# Side chains at the interface: a minibinder for ribosomal protein L12

Our target was the 50S ribosomal protein L12 from Agrococcus, or possibly one domain of it: MTSEMDAAVAAAVAPLQQRIATLEQQLDWLFVQQGYQAPNGTIAAPATPPWPYPVSPAVVDLLREGRQIEAIKQTRAETGAGLAEAKELCDRTRAMLDAGV

We began with this 91-residue minibinder: SRRRRRRRFALADGAEVEFDDEEYQEAFDRLEFGMAETYRRRGMSPEERFAFEASLSDEELMLLIVSFVHARRTGDRRAFERVLERRIRAA

Modelled complex:
């Protein structure tokens, strides 16, 4: 086997390795968002507790104030979601807040 | 409970709609579905629909929701479609 063959293999593998690393990080993020440990260890354990809500702190503040339409519009601005999806996110968040999370 | 308290809202044509929070929230949940026929008839792309919905003020969105409560309760969509069409033309 020549060094040129080794270099060609390494060049072909590198994009796949980058893709795998990206997918592992995305999977870890999904698990952490659900309150589970990151299965691939790509996310360092932060000193602060994870944010449990599917919406931003700004949206949570609006929901706590009872400003539902503004919270939905802010969620759309932040995520690009449509009205139905943004409302679902806000409703889920409101349910979590009501449950003491 | 406070969620069962009924509210009244006057539509632009002078009609009043009375509703509780449950009716309001259910109409809101189904609002995009309720607008879909109008969007289709006007040939609006997904991008145009998204931009239109993003352009609504709080008051305009509330008017659409309440008009849709009326449409769902009575089966008469004319007031809802009038409000929706007028706002689409203005956007």
């Amino acid at each position: 086997m020549t060094s040129e063959m080794d270099a060609a293999v390494a060049a072909a593998v590198a994009p796949l390795q980058q893709r795998i690393a990206t997918l592992e990080q995305q999977l870890d993020w999904l698990f952490v968002q659900q309150g589970y440990q990151a299965p691939n260890g790509t996310i360092a354990a932060p000193a602060t507790p994870p944010w449990p809500y599917p919406v931003s702190p700004a949206v949570v503040d609006l929901l706590r104030e009872g400003r539902q339409i503004e919270a939905i519009k802010q969620t759309r601005a932040e995520t690009g979601a449509g009205l139905a999806e943004a409302k679902e996110l806000c409703d889920r968040t409101r349910a979590m807040l009501d449950a003491g999370v | 409970s406070r969620r069962r308290r009924r509210r009244r809202f006057a539509l632009a044509d002078g009609a009043e709609v009375e509703f509780d929070d449950e009716e309001y929230q259910e109409a809101f949940d189904r609002l995009e579905f309720g607008m879909a026929e109008t969007y289709r008839r006007r040939g609006m792309s997904p991008e145009e629909r998204f931009a239109f919905e993003a352009s609504l003020s709080d008051e305009e969105l509330m008017l659409l929701i309440v008009s849709f409560v009326h449409a769902r309760r009575t089966g008469d969509r004319r007031a809802f479609e009038r409000v929706l069409e007028r706002r689409i033309r203005a956007a």

The site ran from Gln68 to Asp91 of the target, mostly along helices, with a loop at Gly80 to Gly82. It offered the hydrophobic Ile69, Ile72 and Leu83, the positive Lys73, Arg76 and Lys87, and the negative Glu70 and Asp91. Three binder helices and a loop faced it.

All structures and outcomes here were computed, not measured. In each round, a script made one mutation in the best binder so far, which I'll call the reference.

## 1. Glutamate 53 to valine

In the binder's second helix, Glu53 lay against target Leu83 and made a backbone hydrogen bond with target Arg76. Against the reference, the valine variant lost heavily on predicted affinity. It could not be placed on the target with confidence. Valine may have cost a useful charge near the arginine, and it also tends to suit helices less well.

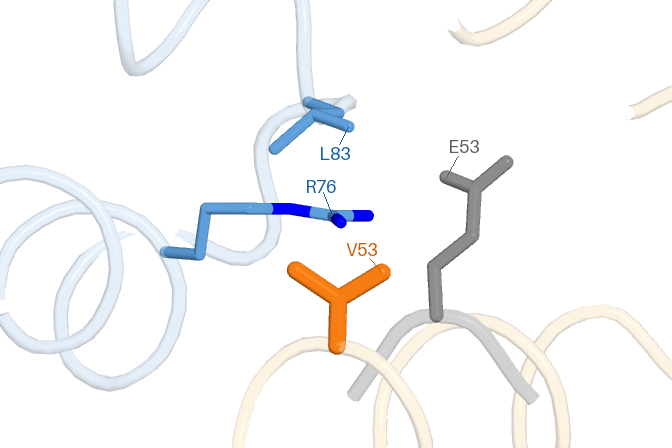
Glutamate 53 to valine, with the old side chain in gray, the new one in orange, and target Arg76 and Leu83 in blue. Each close-up shows one of several predicted models, with close polar atoms joined by dashes; the text counts only contacts that most of the models share.

## 2. Glutamate 32 to valine

Glu32, in the binder's first helix, hydrogen-bonded to the backbone of target Leu83 and Ala84 and rested against that leucine. The valine variant was predicted to bind far less strongly. No reliable complex emerged, plausibly because a valine side chain has no oxygen to accept hydrogen bonds.

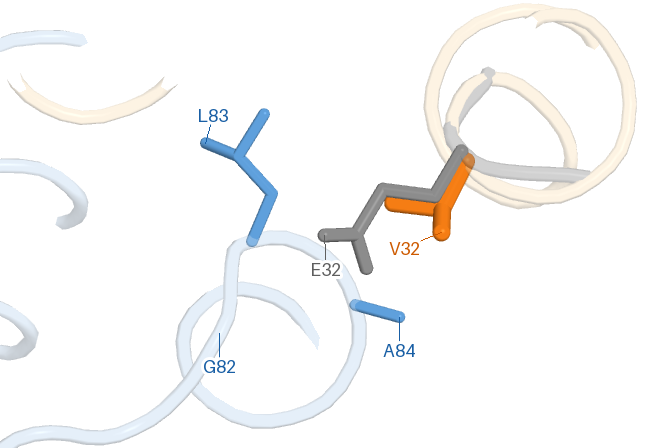
Glutamate 32 to valine, overlaid on the earlier pose beside target Gly82, Leu83 and Ala84.

## 3. Leucine 56 to tyrosine

Leu56 sat in a binder loop and made a backbone hydrogen bond with target Lys73. In the tyrosine variant, the modelled hold on the target was far weaker than in the reference, and its placement was uncertain. That hydrogen bond alone did not explain the result, though the large ring may have disturbed the loop's shape.

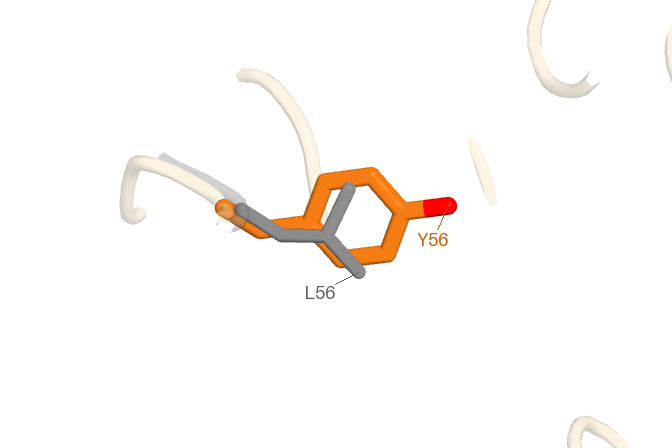
Leucine 56 to tyrosine, with no target residue near enough to be drawn.

## 4. Aspartate 29 to serine

Asp29, in the binder's first helix, lay against target Lys87 and formed a salt bridge with it, while sitting near the target's negative Asp91. Following the mutation to serine, the target was expected to be bound far better, and this variant became the reference.

Ser29 hydrogen-bonded to the same lysine, and binder Gln25 gained a backbone hydrogen bond with it. Why would giving up a salt bridge help? Probably because neutral serine kept a polar link while ending the repulsion from the neighboring acid.

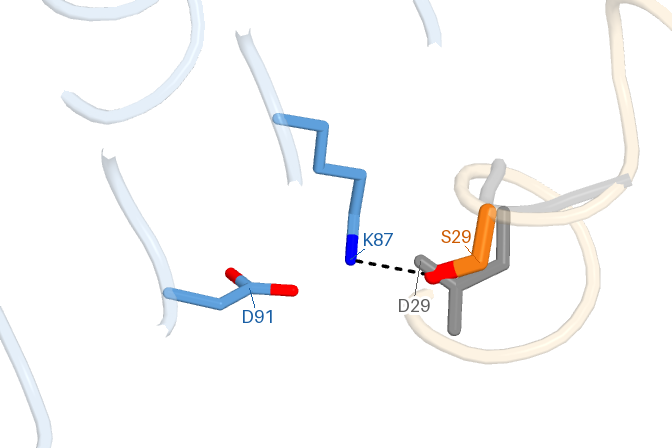
Aspartate 29 to serine, beside target Lys87 and Asp91.

## 5. Phenylalanine 50 to histidine

Here we looked at Phe50, in the binder's second helix, which nestled against target Arg76 and Gly80 and made a backbone hydrogen bond with the arginine. Predicted binding was greatly diminished by histidine. No trustworthy arrangement of the pair was found. The smaller, more polar ring was perhaps a poorer cover for the glycine and the arginine's hydrocarbon stem.

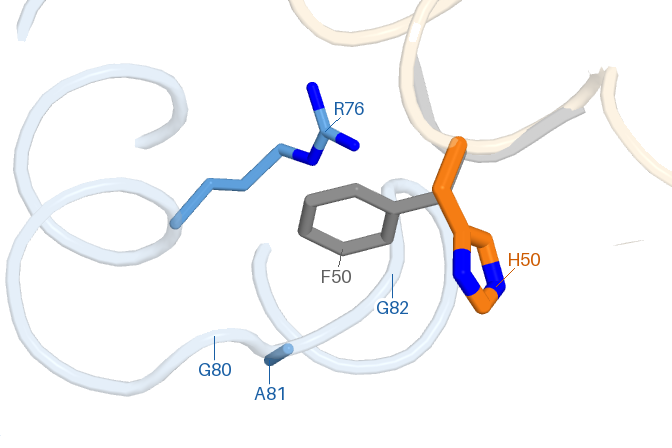
Phenylalanine 50 to histidine, overlaid on the earlier pose near target Arg76, Gly80, Ala81 and Gly82.

## 6. Aspartate 58 to valine

Asp58, in the binder's third helix, touched target Ile69 and formed a salt bridge with target Lys73, close to the like charge of target Glu70. The valine variant won on predicted affinity, so the reference now carried both Ser29 and Val58.

Valine settled against both Ile69 and Glu70 of the target. Relief of repulsion, along with a hydrophobic partner for the isoleucine, apparently outweighed the lost salt bridge.

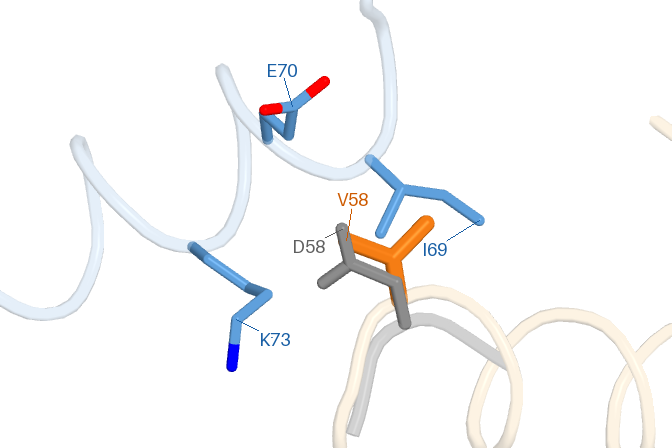
Aspartate 58 to valine, among target Ile69, Glu70 and Lys73.

## 7. Alanine 54 to aspartate

Ala54, in the binder's second helix, only grazed target Lys73 and Arg76. The aspartate variant was predicted to bind about as strongly, and the reference stayed. Asp54 made a backbone hydrogen bond with the lysine, and binder Glu32 gained packing against target Leu83. The new charge formed no salt bridge, which may be why it brought no advantage.

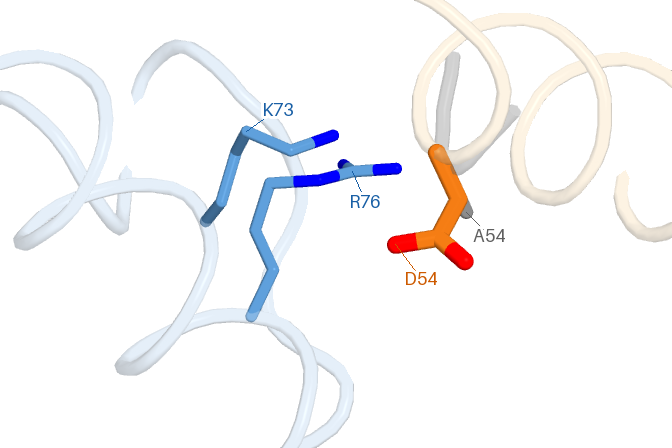
Alanine 54 to aspartate, near target Lys73 and Arg76.

## 8. Glutamate 53 to valine

This mutation came up again, now in a reference where binder Glu53 formed a salt bridge with target Arg76. With valine, the computed association was far weaker. As before, the binder found no dependable position. Unlike the acids replaced at 29 and 58, this one had no evident repulsion to relieve, so its removal probably sacrificed an attraction without compensation.

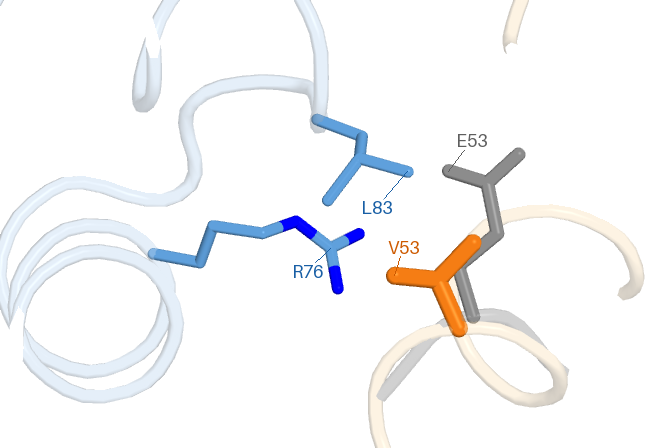
Glutamate 53 to valine, overlaid on the earlier pose beside target Arg76 and Leu83.

## 9. Valine 83 to alanine

The binder's own Val83, in its fourth helix, had no consistent contact with the target. Following the mutation to alanine, the target was expected to be bound about as well, and valine was kept. Alanine made no lasting contact either, so the position probably mattered little, although binder Leu61 lost its packing against target Leu83.

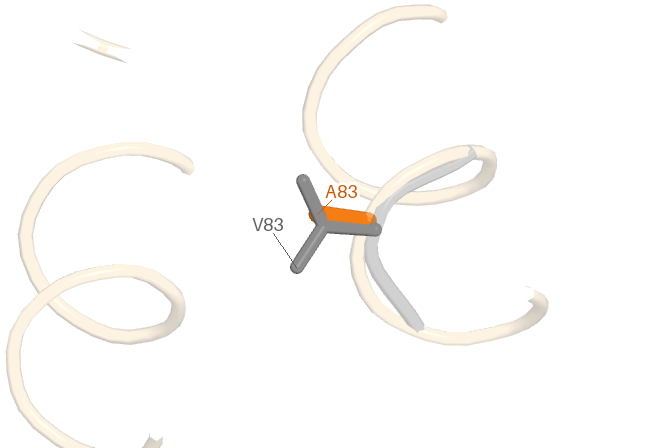
Valine 83 to alanine, with no target residue close enough to show.

## 10. Phenylalanine 28 to leucine

Next we examined Phe28, in the binder's first helix, which reached target Gln68, Ile69, Ile72, Leu83 and Lys87. Predicted binding was essentially unaffected by leucine, and the reference stood.

Leu28 retained target Ile72 and Lys87. Meanwhile, binder Leu61 came off target Leu83, and binder Met62 came off target Ile69. The shrinking contacts did not explain the tie, but perhaps leucine preserved the packing that mattered most.

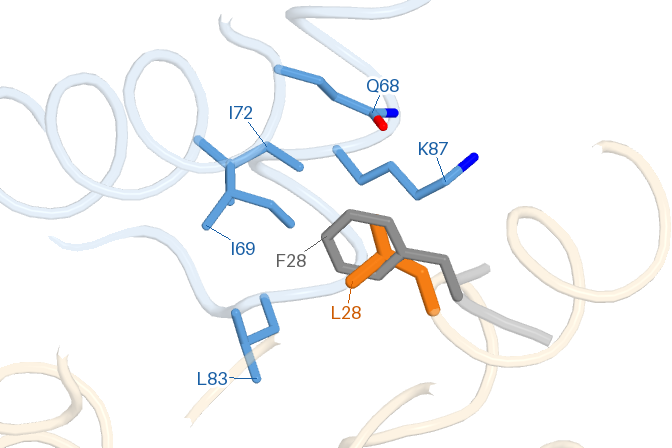
Phenylalanine 28 to leucine, among target Gln68, Ile69, Ile72, Leu83 and Lys87.

## 11. Alanine 54 to isoleucine

We returned to binder Ala54 and its faint contact with target Lys73 and Arg76. Against the reference, the isoleucine variant lost on predicted affinity. Ile54 merely brushed those residues and target Ala77. Binder Glu32 gained packing with target Leu83 as binder Leu61 lost it, and binder Glu53 leaned onto the arginine. The bulk may have shifted the interface without becoming usefully buried.

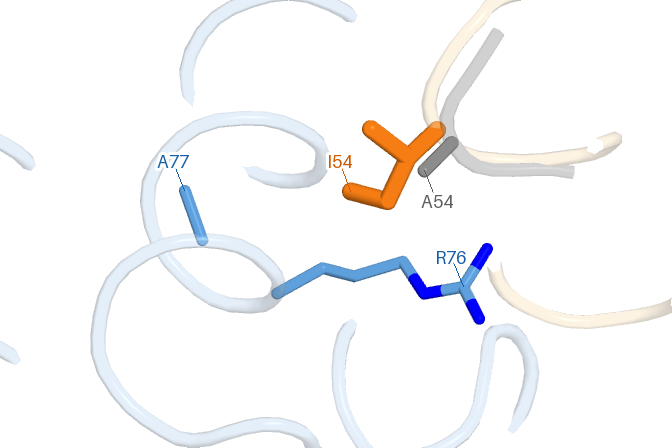
Alanine 54 to isoleucine, near target Arg76 and Ala77.

## 12. Alanine 54 to phenylalanine

The same lightly touching binder alanine was then exchanged for an aromatic residue. The phenylalanine variant was predicted to bind less strongly. Its ring rested on target Ala77, and binder Glu53 gained a backbone hydrogen bond with target Arg76, but binder Val58 left target Glu70. With aspartate tolerated and both larger hydrophobes unfavorable, this looked like an edge poorly suited to greasy bulk.

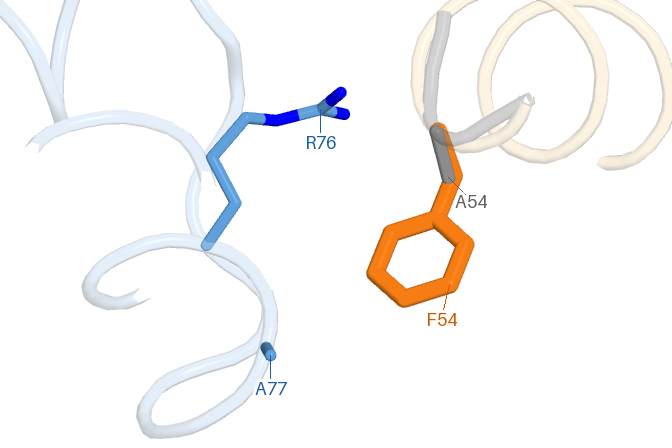
Alanine 54 to phenylalanine, near target Arg76 and Ala77.

## 13. Isoleucine 65 to methionine

Ile65, in the binder's third helix, just reached target Ile69. In the methionine variant, the modelled interaction was far weaker than in the reference. Met65 had no persistent target contact. Binder Val58 and Leu61 lost their packing against target Glu70 and Leu83, respectively, although binder Glu32 gained packing with that leucine. Isoleucine may have been bracing the helix that presented those two hydrophobic residues.

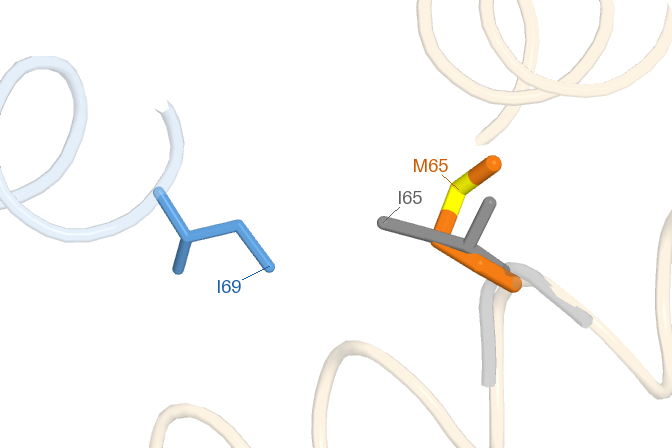
Isoleucine 65 to methionine, near target Ile69.

## 14. Leucine 31 to alanine

Leu31, in the binder's first helix, made only glancing contact with target Leu83. Following the mutation to alanine, the target was expected to be bound far worse. No convincing complex was obtained. So slight a contact hardly explained this, and the leucine may instead have supported the binder's own fold.

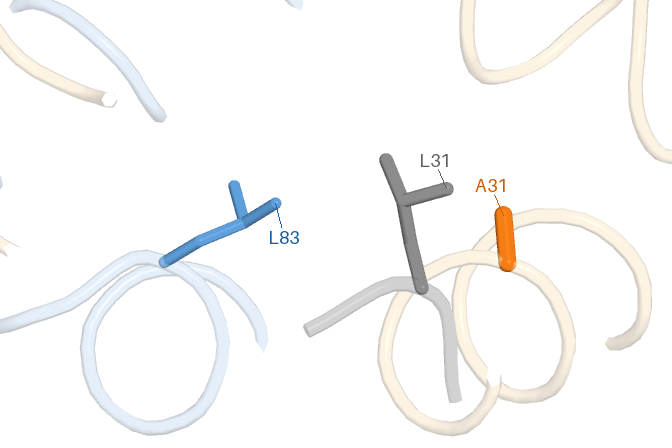
Leucine 31 to alanine, near target Leu83.

## 15. Valine 58 to leucine

Here we revisited binder position 58, where valine lay against target Ile69 and Glu70. Computed binding was sharply diminished by leucine. Leu58 kept the isoleucine contact but lost the glutamate. Removing the original acid was evidently only part of the story, and valine's compact shape probably fitted where the longer leucine did not.

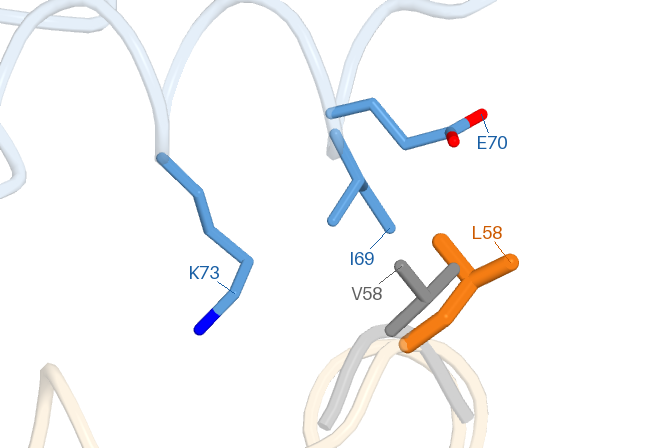
Valine 58 to leucine, among target Ile69, Glu70 and Lys73.

## 16. Glutamate 32 to methionine

Binder Glu32 still hydrogen-bonded to the backbone of target Leu83 and Ala84. The methionine variant lost by a wide margin on predicted affinity.

Met32 lay against both residues without those hydrogen bonds. Binder Glu53 traded its salt bridge with target Arg76 for a backbone hydrogen bond, and binder Val58 slipped off target Glu70. Together with the valine in round 2, this suggested that nonpolar contact could not replace the carboxylate at position 32.

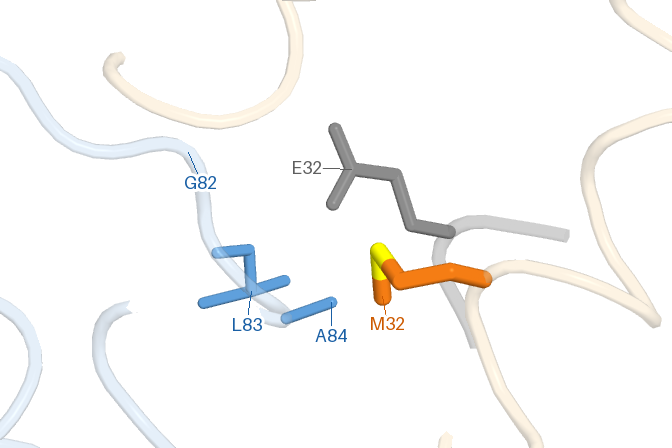
Glutamate 32 to methionine, beside target Gly82, Leu83 and Ala84.

## What this target wanted from a binder

The best design carried aspartate 29 to serine and aspartate 58 to valine. Its interface was confidently modelled, and it was predicted to bind far better than the starting design.

This was its sequence: SRRRRRRRFALADGAEVEFDDEEYQEAFSRLEFGMAETYRRRGMSPEERFAFEASLSVEELMLLIVSFVHARRTGDRRAFERVLERRIRAA

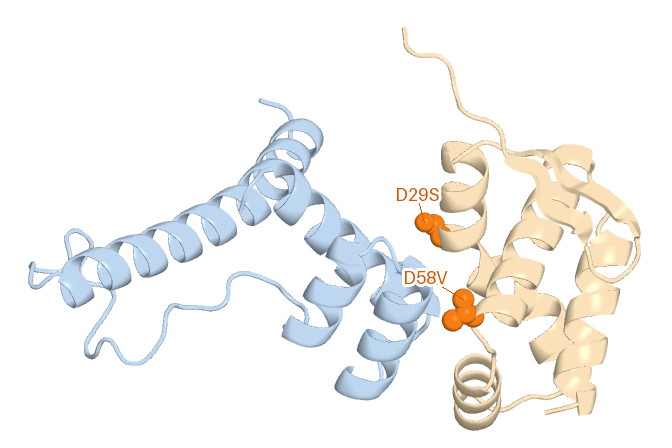
The whole final complex, with the target in pale blue, the binder in pale orange, and the changed side chains, Ser29 and Val58, as orange spheres.

Where a target lysine had an acidic neighbor, the predictions favored a neutral binder residue: a small polar serine at 29 and a compact hydrophobic valine at 58. They favored keeping glutamate at 32, facing the backbone of target Leu83 and Ala84, and at 53, paired with target Arg76.

For packing, they preferred phenylalanine to histidine at binder position 50 and accepted phenylalanine or leucine at 28. Binder Gln25 supplied hydrogen bonds, and binder Leu61 and Met62 covered target Ile69, though none of these three was mutated.

The predictions argued against large hydrophobes at binder position 54, leucine at 58, and tyrosine in the loop at 56. They also favored keeping the binder's Leu31 and Ile65, a reminder that a residue with little direct contact may still help hold an interface in shape.